Shaping a minibinder against a bacterial DNA alkylation repair enzyme

The surface this binder covered was a mostly helical patch on a bacterial DNA alkylation repair enzyme. It combined small hydrophobic side chains with exposed aromatic rings and several positively charged lysines and arginines. The binder, a 79-residue helical miniprotein, lay across it with its second and third helices.

The target sequence, possibly a single domain of the enzyme: MKRTGFVLMVQYVVHHKKAPDAKCLEFLQRIEEEASDQRNFVKKATNWCLRQIGKRNKHLHPIAIECAERIARQESSSAKWIAADALREFRSEGVLRRLFT

The starting binder: MSKKEKLIRALEKLIRHMRAAPSLSENQRELLRIAEDALEAARNDPGVPVSELAAIVLAYIGFTPDREVAEEHRRILSQ

Structure prediction before any mutation:
Amino acid sequence: MKRTGFVLMVQYVVHHKKAPDAKCLEFLQRIEEEASDQRNFVKKATNWCLRQIGKRNKHLHPIAIECAERIARQESSSAKWIAADALREFRSEGVLRRLFT
Amino acid sequence: MSKKEKLIRALEKLIRHMRAAPSLSENQRELLRIAEDALEAARNDPGVPVSELAAIVLAYIGFTPDREVAEEHRRILSQ
């Protein structure tokens, strides 16, 4: 499978509101695989993509949380930062109100 | 000029344009931060691949409201 840049995945997620959840599940798998990349722009791009997927709908939200929790258990400071930042947002009042009210 | 140098200049232009905008959406601010970090990485590390820089420029085209800026950057990507 050809490697797709995370910023392009975010563009896809943001602009294709009717894209199937299965595509986002593929992106979550890629995020988990690349969470240990320490380069700041990669780390920020993986975090941004994860946050967009977990805010997309009620179905993806708990799946993205579980993905972030697995990433948090990796032995990488970049992975731990990516997950902590994403989990903070997924659990925020604003996201919960948008998705569940 | 090399493809990498052209992309670095494209990133510099996009960053200046975004910084000069009166307001940015949340997604535009995220991309700006990523673009700034990528530019710094590209200046300090010759191993940063051209493909990673091109992906940022391409994504930026999709988030920019300025049609002329988008057209200019599409031309750079096609070179």

All structures and binding outcomes here were predicted by computer, and none was measured. A script chose the mutations, and each variant was built from and compared with the working design, meaning the best one up to that point.

1. E52→F replaced a glutamate on the binder's helix 3 that formed a salt bridge with target R39 and rested against target F41. The result was a large predicted loss, and the binder could no longer be placed reliably. Phenylalanine might seem a natural neighbor for F41, but it has no charge to offer the arginine, which was probably the more valuable partner.

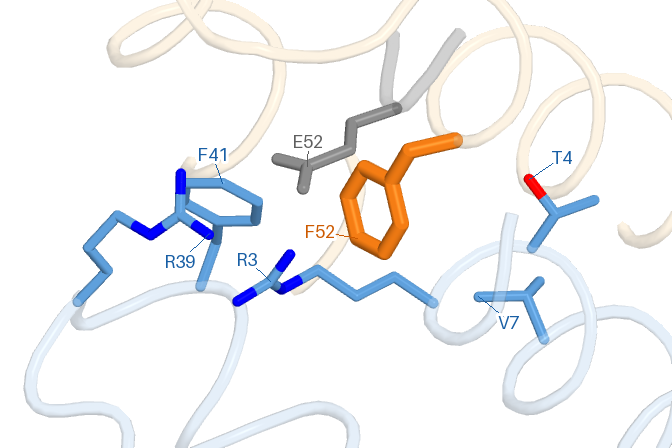
E52→F near target R39 and F41, with the old side chain in gray, the new one in orange and target residues in blue. The close-ups each come from a single predicted structure, whose polar contacts are dashed; only those that persist from model to model count as bonds in the text.

2. G62→A added a methyl group on helix 3, where the glycine only grazed target Q11 and H15. This brought a predicted gain, and the variant became the working design. The alanine packed against Q11. It may have filled a small gap, and alanine also tends to steady a helix better than glycine does.

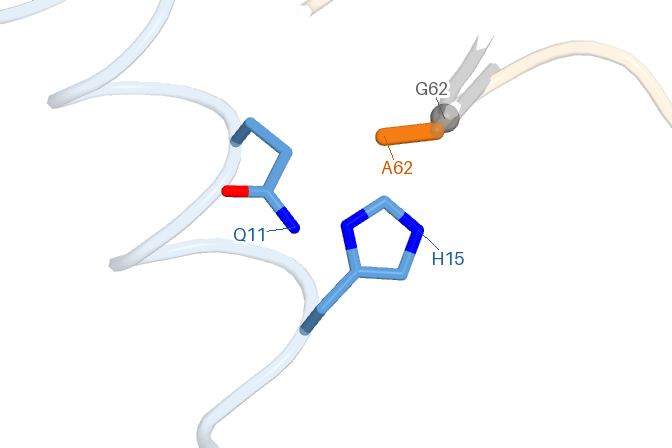
G62→A beside target Q11 and H15.

3. D37→N altered a helix 2 aspartate that lay against target N40, F41 and K44 and made a salt bridge with the lysine. Predicted binding fell sharply, with no dependable model of the complex. Asparagine is nearly the same shape as aspartate but neutral, which suggested that the charge mattered.

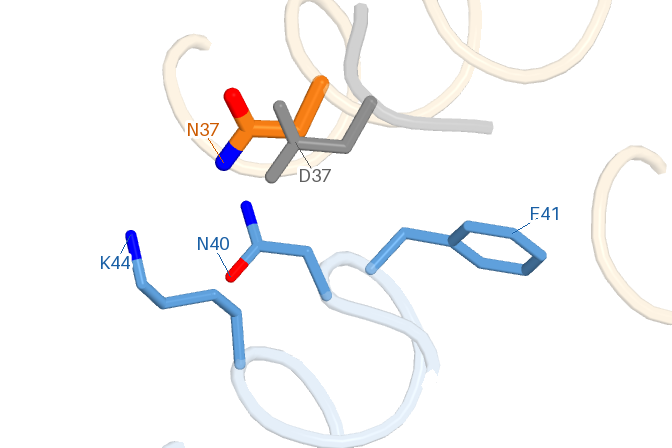
D37→N with target N40, F41 and K44.

4. D37→W put a bulky aromatic ring in place of the same aspartate, the partner of target K44. The outcome was a predicted loss, though a milder one than with asparagine. Tryptophan kept the packing against N40, F41 and K44 without the salt bridge. Its broad surface may have made up for part of the missing charge.

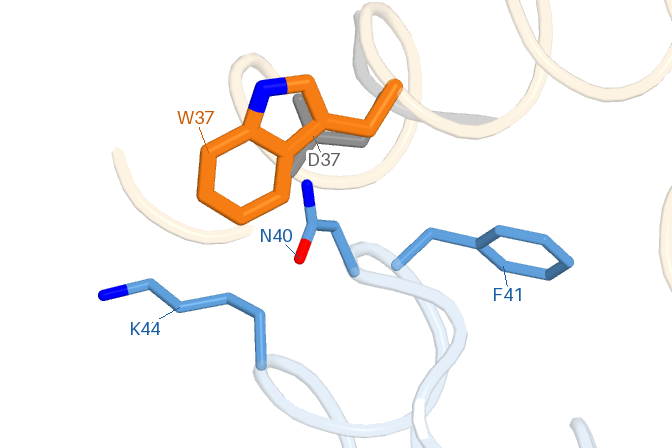
D37→W with target N40, F41 and K44.

5. A55→V enlarged a helix 3 residue that touched target L8. A large predicted loss followed. The valine contacted target F6 instead, and binder V48 picked up target F41. The branched side chain may have been too big to sit as alanine had, and the new contacts evidently did not compensate.

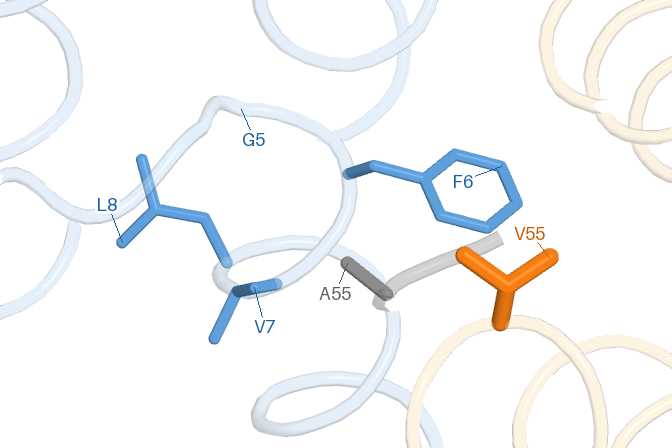
A55→V near target F6, V7 and L8.

6. E30→L, D37→Y, L58→S and F63→L came together. E30 had paired with target R51 and leaned on W48, D37 had paired with K44, L58 had touched L8, and F63 had covered Q11, V14, H15 and W48. The set gave a heavy predicted loss and no convincing binding position. Removing two salt bridges was a plausible cause, although two hydrophobic side chains shrank at the same time.

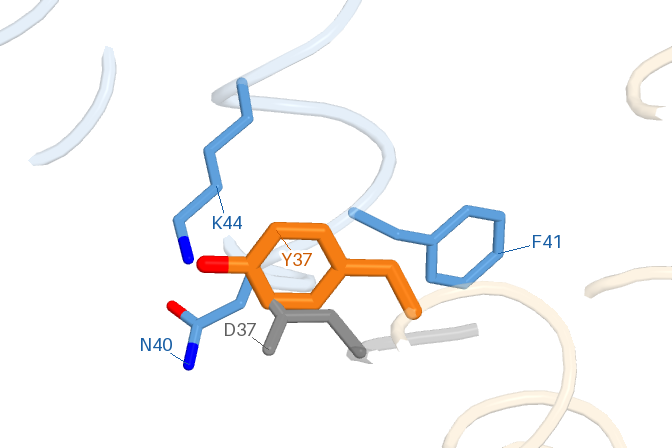
D37→Y near target N40, F41 and K44, with the variant overlaid on the earlier design's pose.

7. The next variant combined I34→W, A38→P, A59→D and F63→L. Binder I34 had nestled among target V7, K44, A45 and W48, while A38 met F41, A59 met V7, and F63 reached W48 and its neighbors. The predicted loss was large, and the binder's placement became uncertain. Possible causes included crowding by tryptophan, a proline disrupting helix 2, and a charge facing a valine.

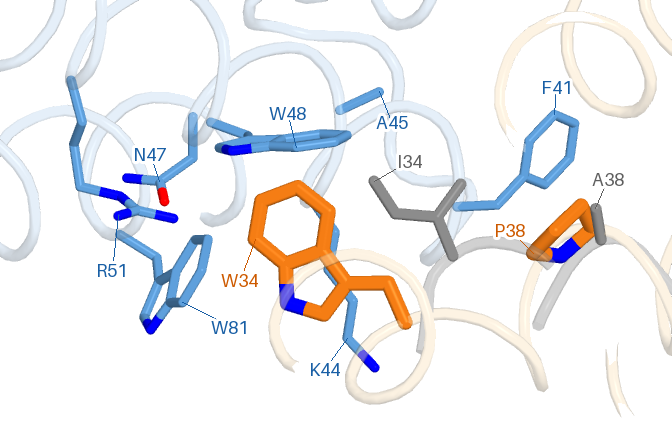
I34→W and A38→P near target F41, K44, A45 and W48, superimposed on the earlier design's pose.

8. N27→S, L31→Y, A41→Q and A59→M changed both contact helices. N27 had hydrogen-bonded to target W48 and Q52, L31 had packed against W48, and the alanines had touched F41 and V7, respectively. This too was a large predicted loss, with no trustworthy arrangement of the two proteins. Three side chains grew, so crowding was possible, but its effect could not be separated from that of shortening N27.

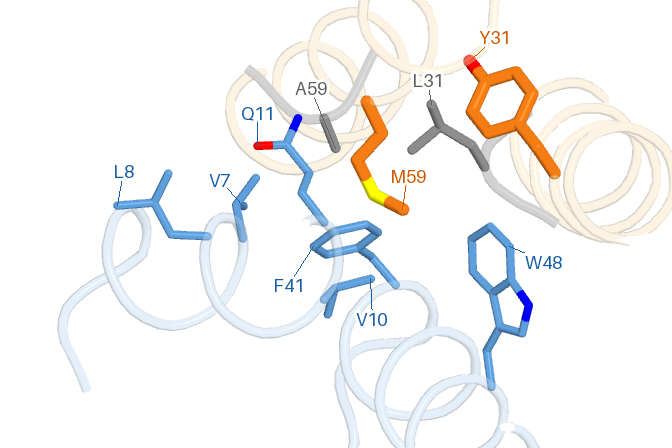
A59→M and L31→Y near target V7, Q11, F41 and W48.

9. L31→V trimmed the helix 2 leucine that rested on target W48. Modest as the change was, it produced a large predicted loss. Valine still reached W48, and binder I56 gained a contact with target F41, so the contacts offered little explanation. Valine's weaker preference for helices may have played a part.

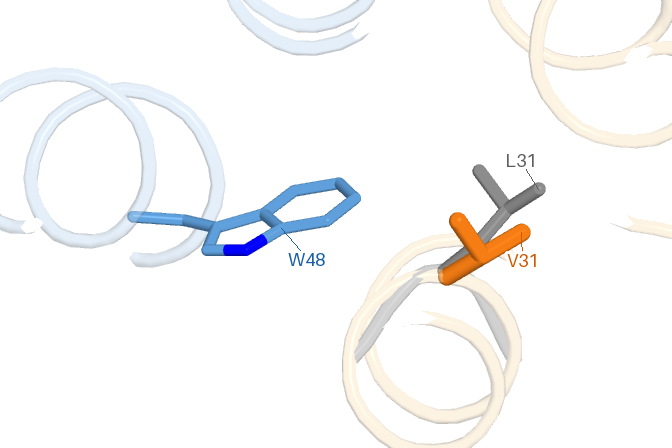
L31→V beside target W48.

10. E30→H, I34→Y, P49→F and F63→Y placed aromatic rings at four sites. E30 had been paired with target R51, E30, I34 and F63 had all touched W48, and the loop residue P49 had only brushed R39. Together they caused a large predicted loss, and the binder shifted. H30 hydrogen-bonded to W48, Y34 reached F41, and F49 packed against R39 and V42. However, the R51 salt bridge disappeared, and binder N27 and Y63 no longer met W48. The new contacts seemed a poor trade for the old ones.

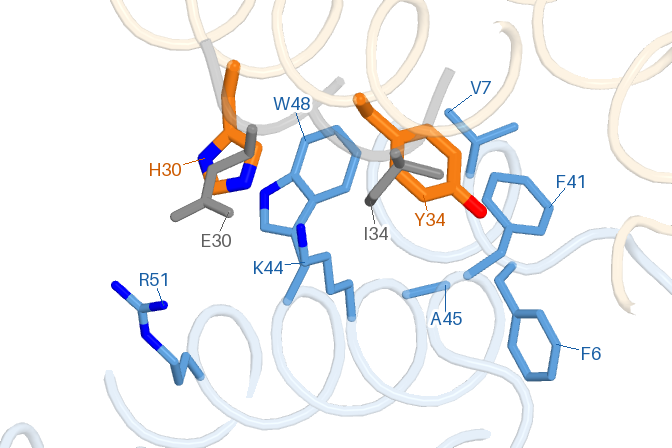
I34→Y and E30→H near target F41, K44, W48 and R51.

11. N27→H, D37→N, A55→S and I56→V were tried as a group. N27 had bonded to target W48 and Q52, D37 had paired with K44, A55 had touched L8, and I56 had lain at the fringe of V7 and F41. The model returned a large predicted loss and no settled complex. D37→N had done as much alone, so this variant said little about the other three mutations.

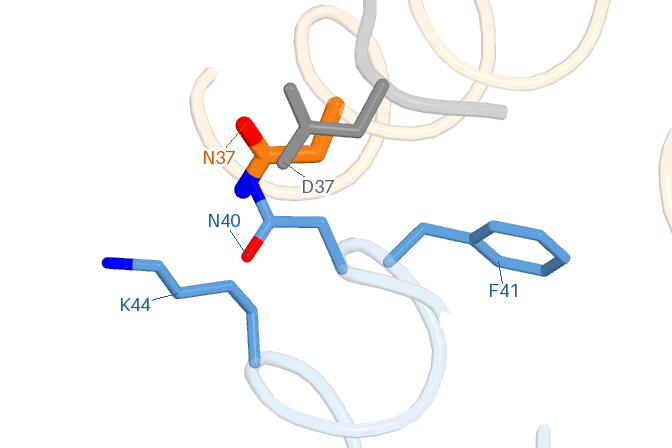
D37→N, one of the four mutations, with target N40, F41 and K44.

12. K4→H changed a residue on the binder's helix 1 that had no consistent contact with the target. It yielded a predicted gain and joined G62→A in the working design. The histidine made no steady contact either, yet the binder moved. Binder I34 traded target V7 for F6, and binder E52 gained a hydrogen bond to T4 and packing against F6. Meanwhile, L31 left target W48 and N27 lost its hydrogen bond to that ring. The new seating may have accounted for the gain, but the contacts did not show how a distant mutation produced it.

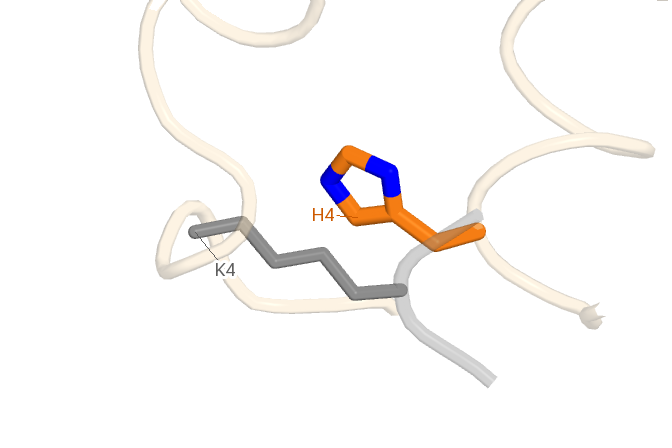
K4→H, with no target residue close enough to be drawn.

13. I34→K, D37→E, A38→L and A41→G rewrote a stretch of helix 2. I34 now sat among target F6, K44, A45 and W48, D37 still paired with K44, and both alanines faced F41. A steep predicted loss resulted, with no reliable placement. A lysine in a largely hydrophobic site beside target K44 was one likely problem. With so many changes, the variant could not show whether glutamate could stand in for D37.

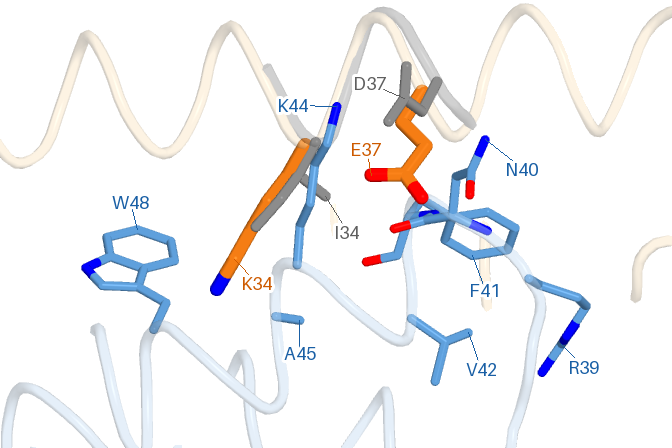
I34→K and D37→E near target F41, K44, A45 and W48, laid over the earlier design's pose.

14. A55→G removed a methyl group that, since the shift, had packed against target V7 and V10. The predicted loss was large. Glycine made only glancing contact with V7 and L8, binder I34 lost target F6, and binder E52 lost T4. Valine had also fared badly here, in the earlier seating, so alanine appeared to offer the right size along with good support for the helix.

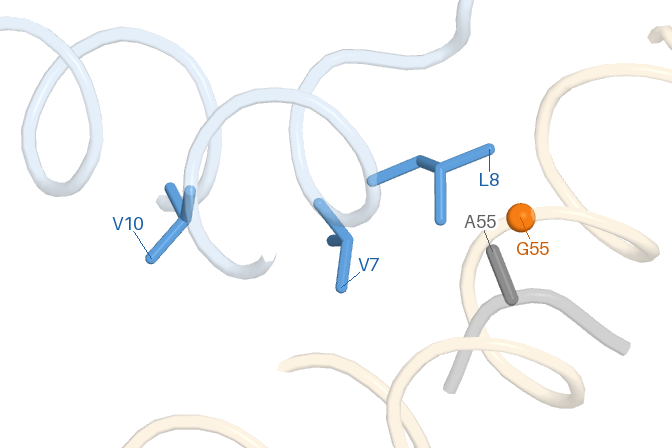
A55→G near target V7, L8 and V10.

15. D37→W was tried again in the new working design, where the aspartate still met target N40, F41 and K44. This time the predicted loss was large. Tryptophan again kept the packing and gave up the salt bridge, but the binder also moved, losing the contacts of I34 and E52 with target F6 and the hydrogen bond to T4. The newer seating may have been less tolerant of a change here.

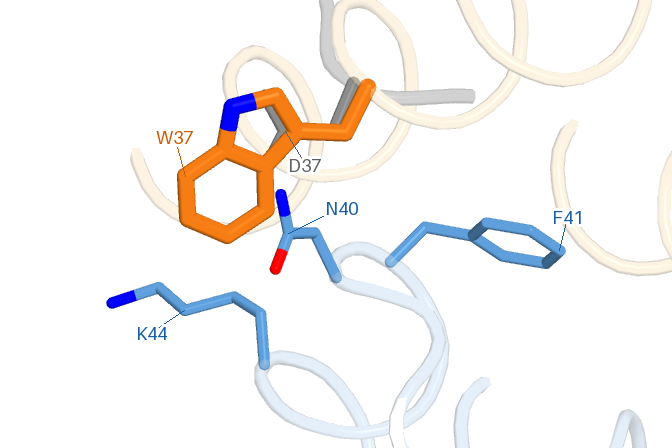
D37→W in the K4→H background, with target N40, F41 and K44.

16. A10→V, I56→V, L58→E and H73→Y spanned the binder's helices 1, 3 and 4. Of the old residues, only I56 had a steady target contact by this stage, with F6. The combination gave a predicted gain, and all four mutations were carried forward. V56 kept the F6 contact, and the other three stayed clear of the interface. The contacts did not explain the improvement, and no single mutation could be credited.

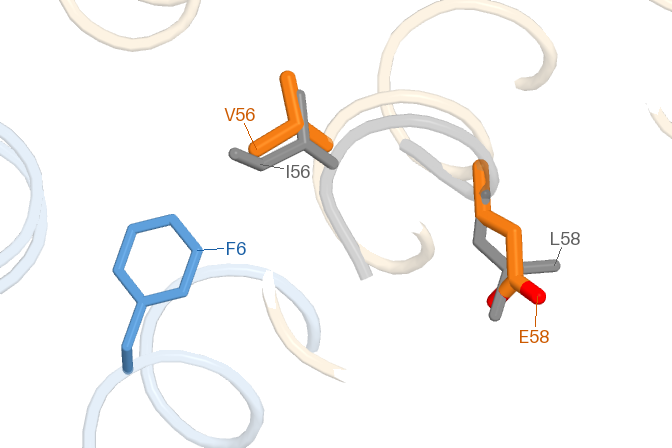
I56→V and L58→E, with target F6.

17. N27→I, I34→Q, A62→V and F63→A were introduced together. N27, I34 and F63 all packed against target W48, with I34 also meeting F6, K44 and A45. F63 touched V14 as well, which A62 just skimmed. The variant suffered a large predicted loss and could not be positioned with confidence. Changing three neighbors of W48 at once probably undid the packing around it.

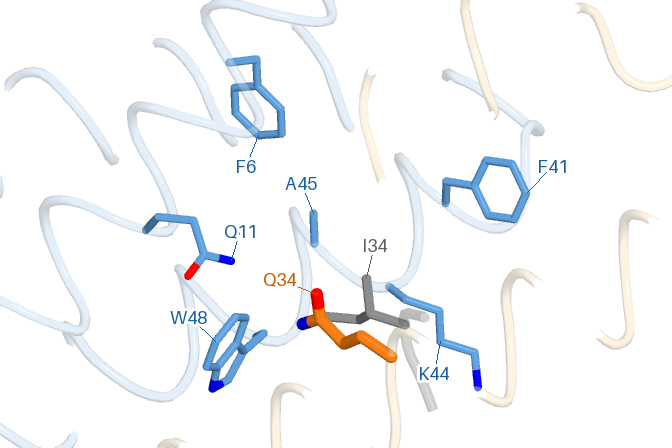
I34→Q near target F6, K44, A45 and W48.

18. I34→A, on its own, cut back the side chain lodged among target F6, K44, A45 and W48. That was enough for a large predicted loss, leaving no credible bound arrangement. Alanine probably left a hollow in the middle of the interface. Larger and more polar replacements had also fared poorly, though always alongside other mutations.

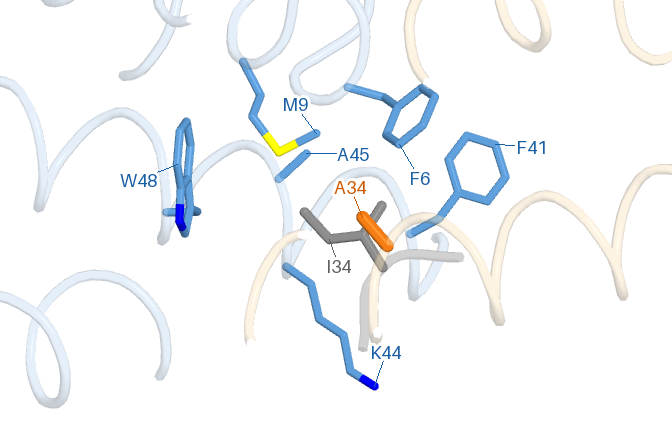
I34→A among target F6, K44, A45 and W48.

19. E26→W, S51→I, V56→W and A59→W added hydrophobic bulk. E26 had formed a salt bridge with target K55 while lying near the like-charged E89, and V56 had packed against F6. S51 was only just in reach of V7, and A59 of V10 and V14. The outcome was a large predicted loss, with the binding position unresolved. Two tryptophans on helix 3 may have been more than the gap could hold, and the K55 pairing was removed too.

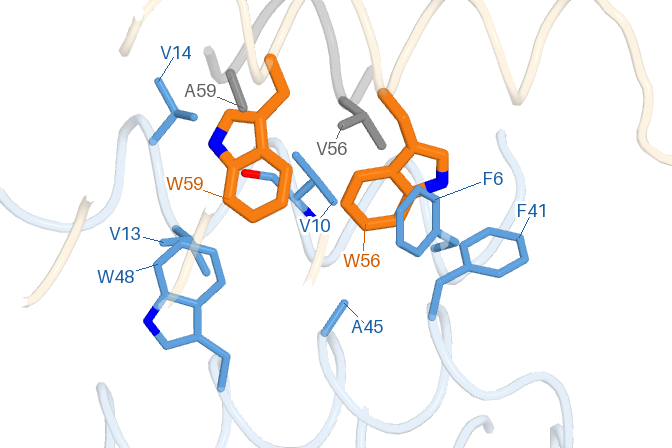
A59→W and V56→W near target F6, V10, V14 and W48, superimposed on the earlier design's pose.

The best design overall was variant 16, carrying K4→H, A10→V, I56→V, L58→E, G62→A and H73→Y. It showed a large predicted gain over the start, and its interface was modelled with confidence.

The final sequence: MSKHEKLIRVLEKLIRHMRAAPSLSENQRELLRIAEDALEAARNDPGVPVSELAAVVEAYIAFTPDREVAEEYRRILSQ

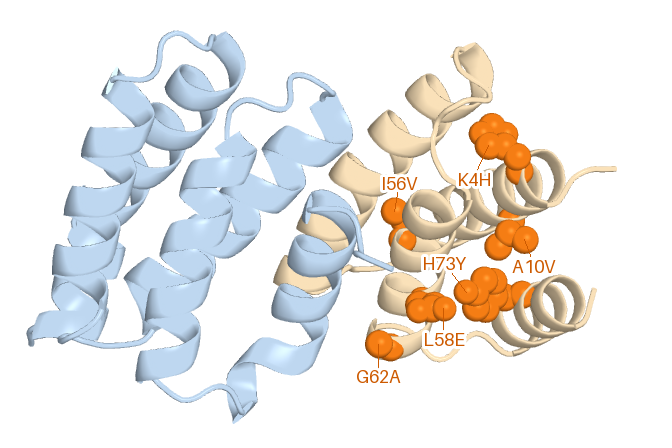
The whole final complex, with the target in pale blue, the binder in pale orange and the side chains that differ from the start as orange spheres.

On this target, the predictions favored a hydrophobic center bordered by acidic side chains. Binder I34 filled the space among target F6, K44, A45 and W48, while binder N27, E30 and F63 surrounded W48. Binder D37 paired with target K44, and E52 paired with R39 and hydrogen-bonded to T4. Single mutations supported keeping I34, D37 and E52. The salt bridges from binder E30 to target R51 and from E26 to K55 also persisted, but neither was tested alone.

Elsewhere, the predictions preferred compact side chains: alanine at binder position 55 against target V7 and V10, and alanine over glycine at 62. Binder A38 and A41 against target F41, and V56 against F6, fitted that pattern without being isolated. Leucine was favored over valine at 31, at least in the original seating. The changes to avoid, by these predictions, were neutralizing D37 or E52, shrinking I34, resizing A55, and loading the contact face with several bulky residues at once. Positions away from the target were worth exploring, since the predicted gains left the main anchoring side chains intact and came mostly from mutations at the edge of the interface or beyond it.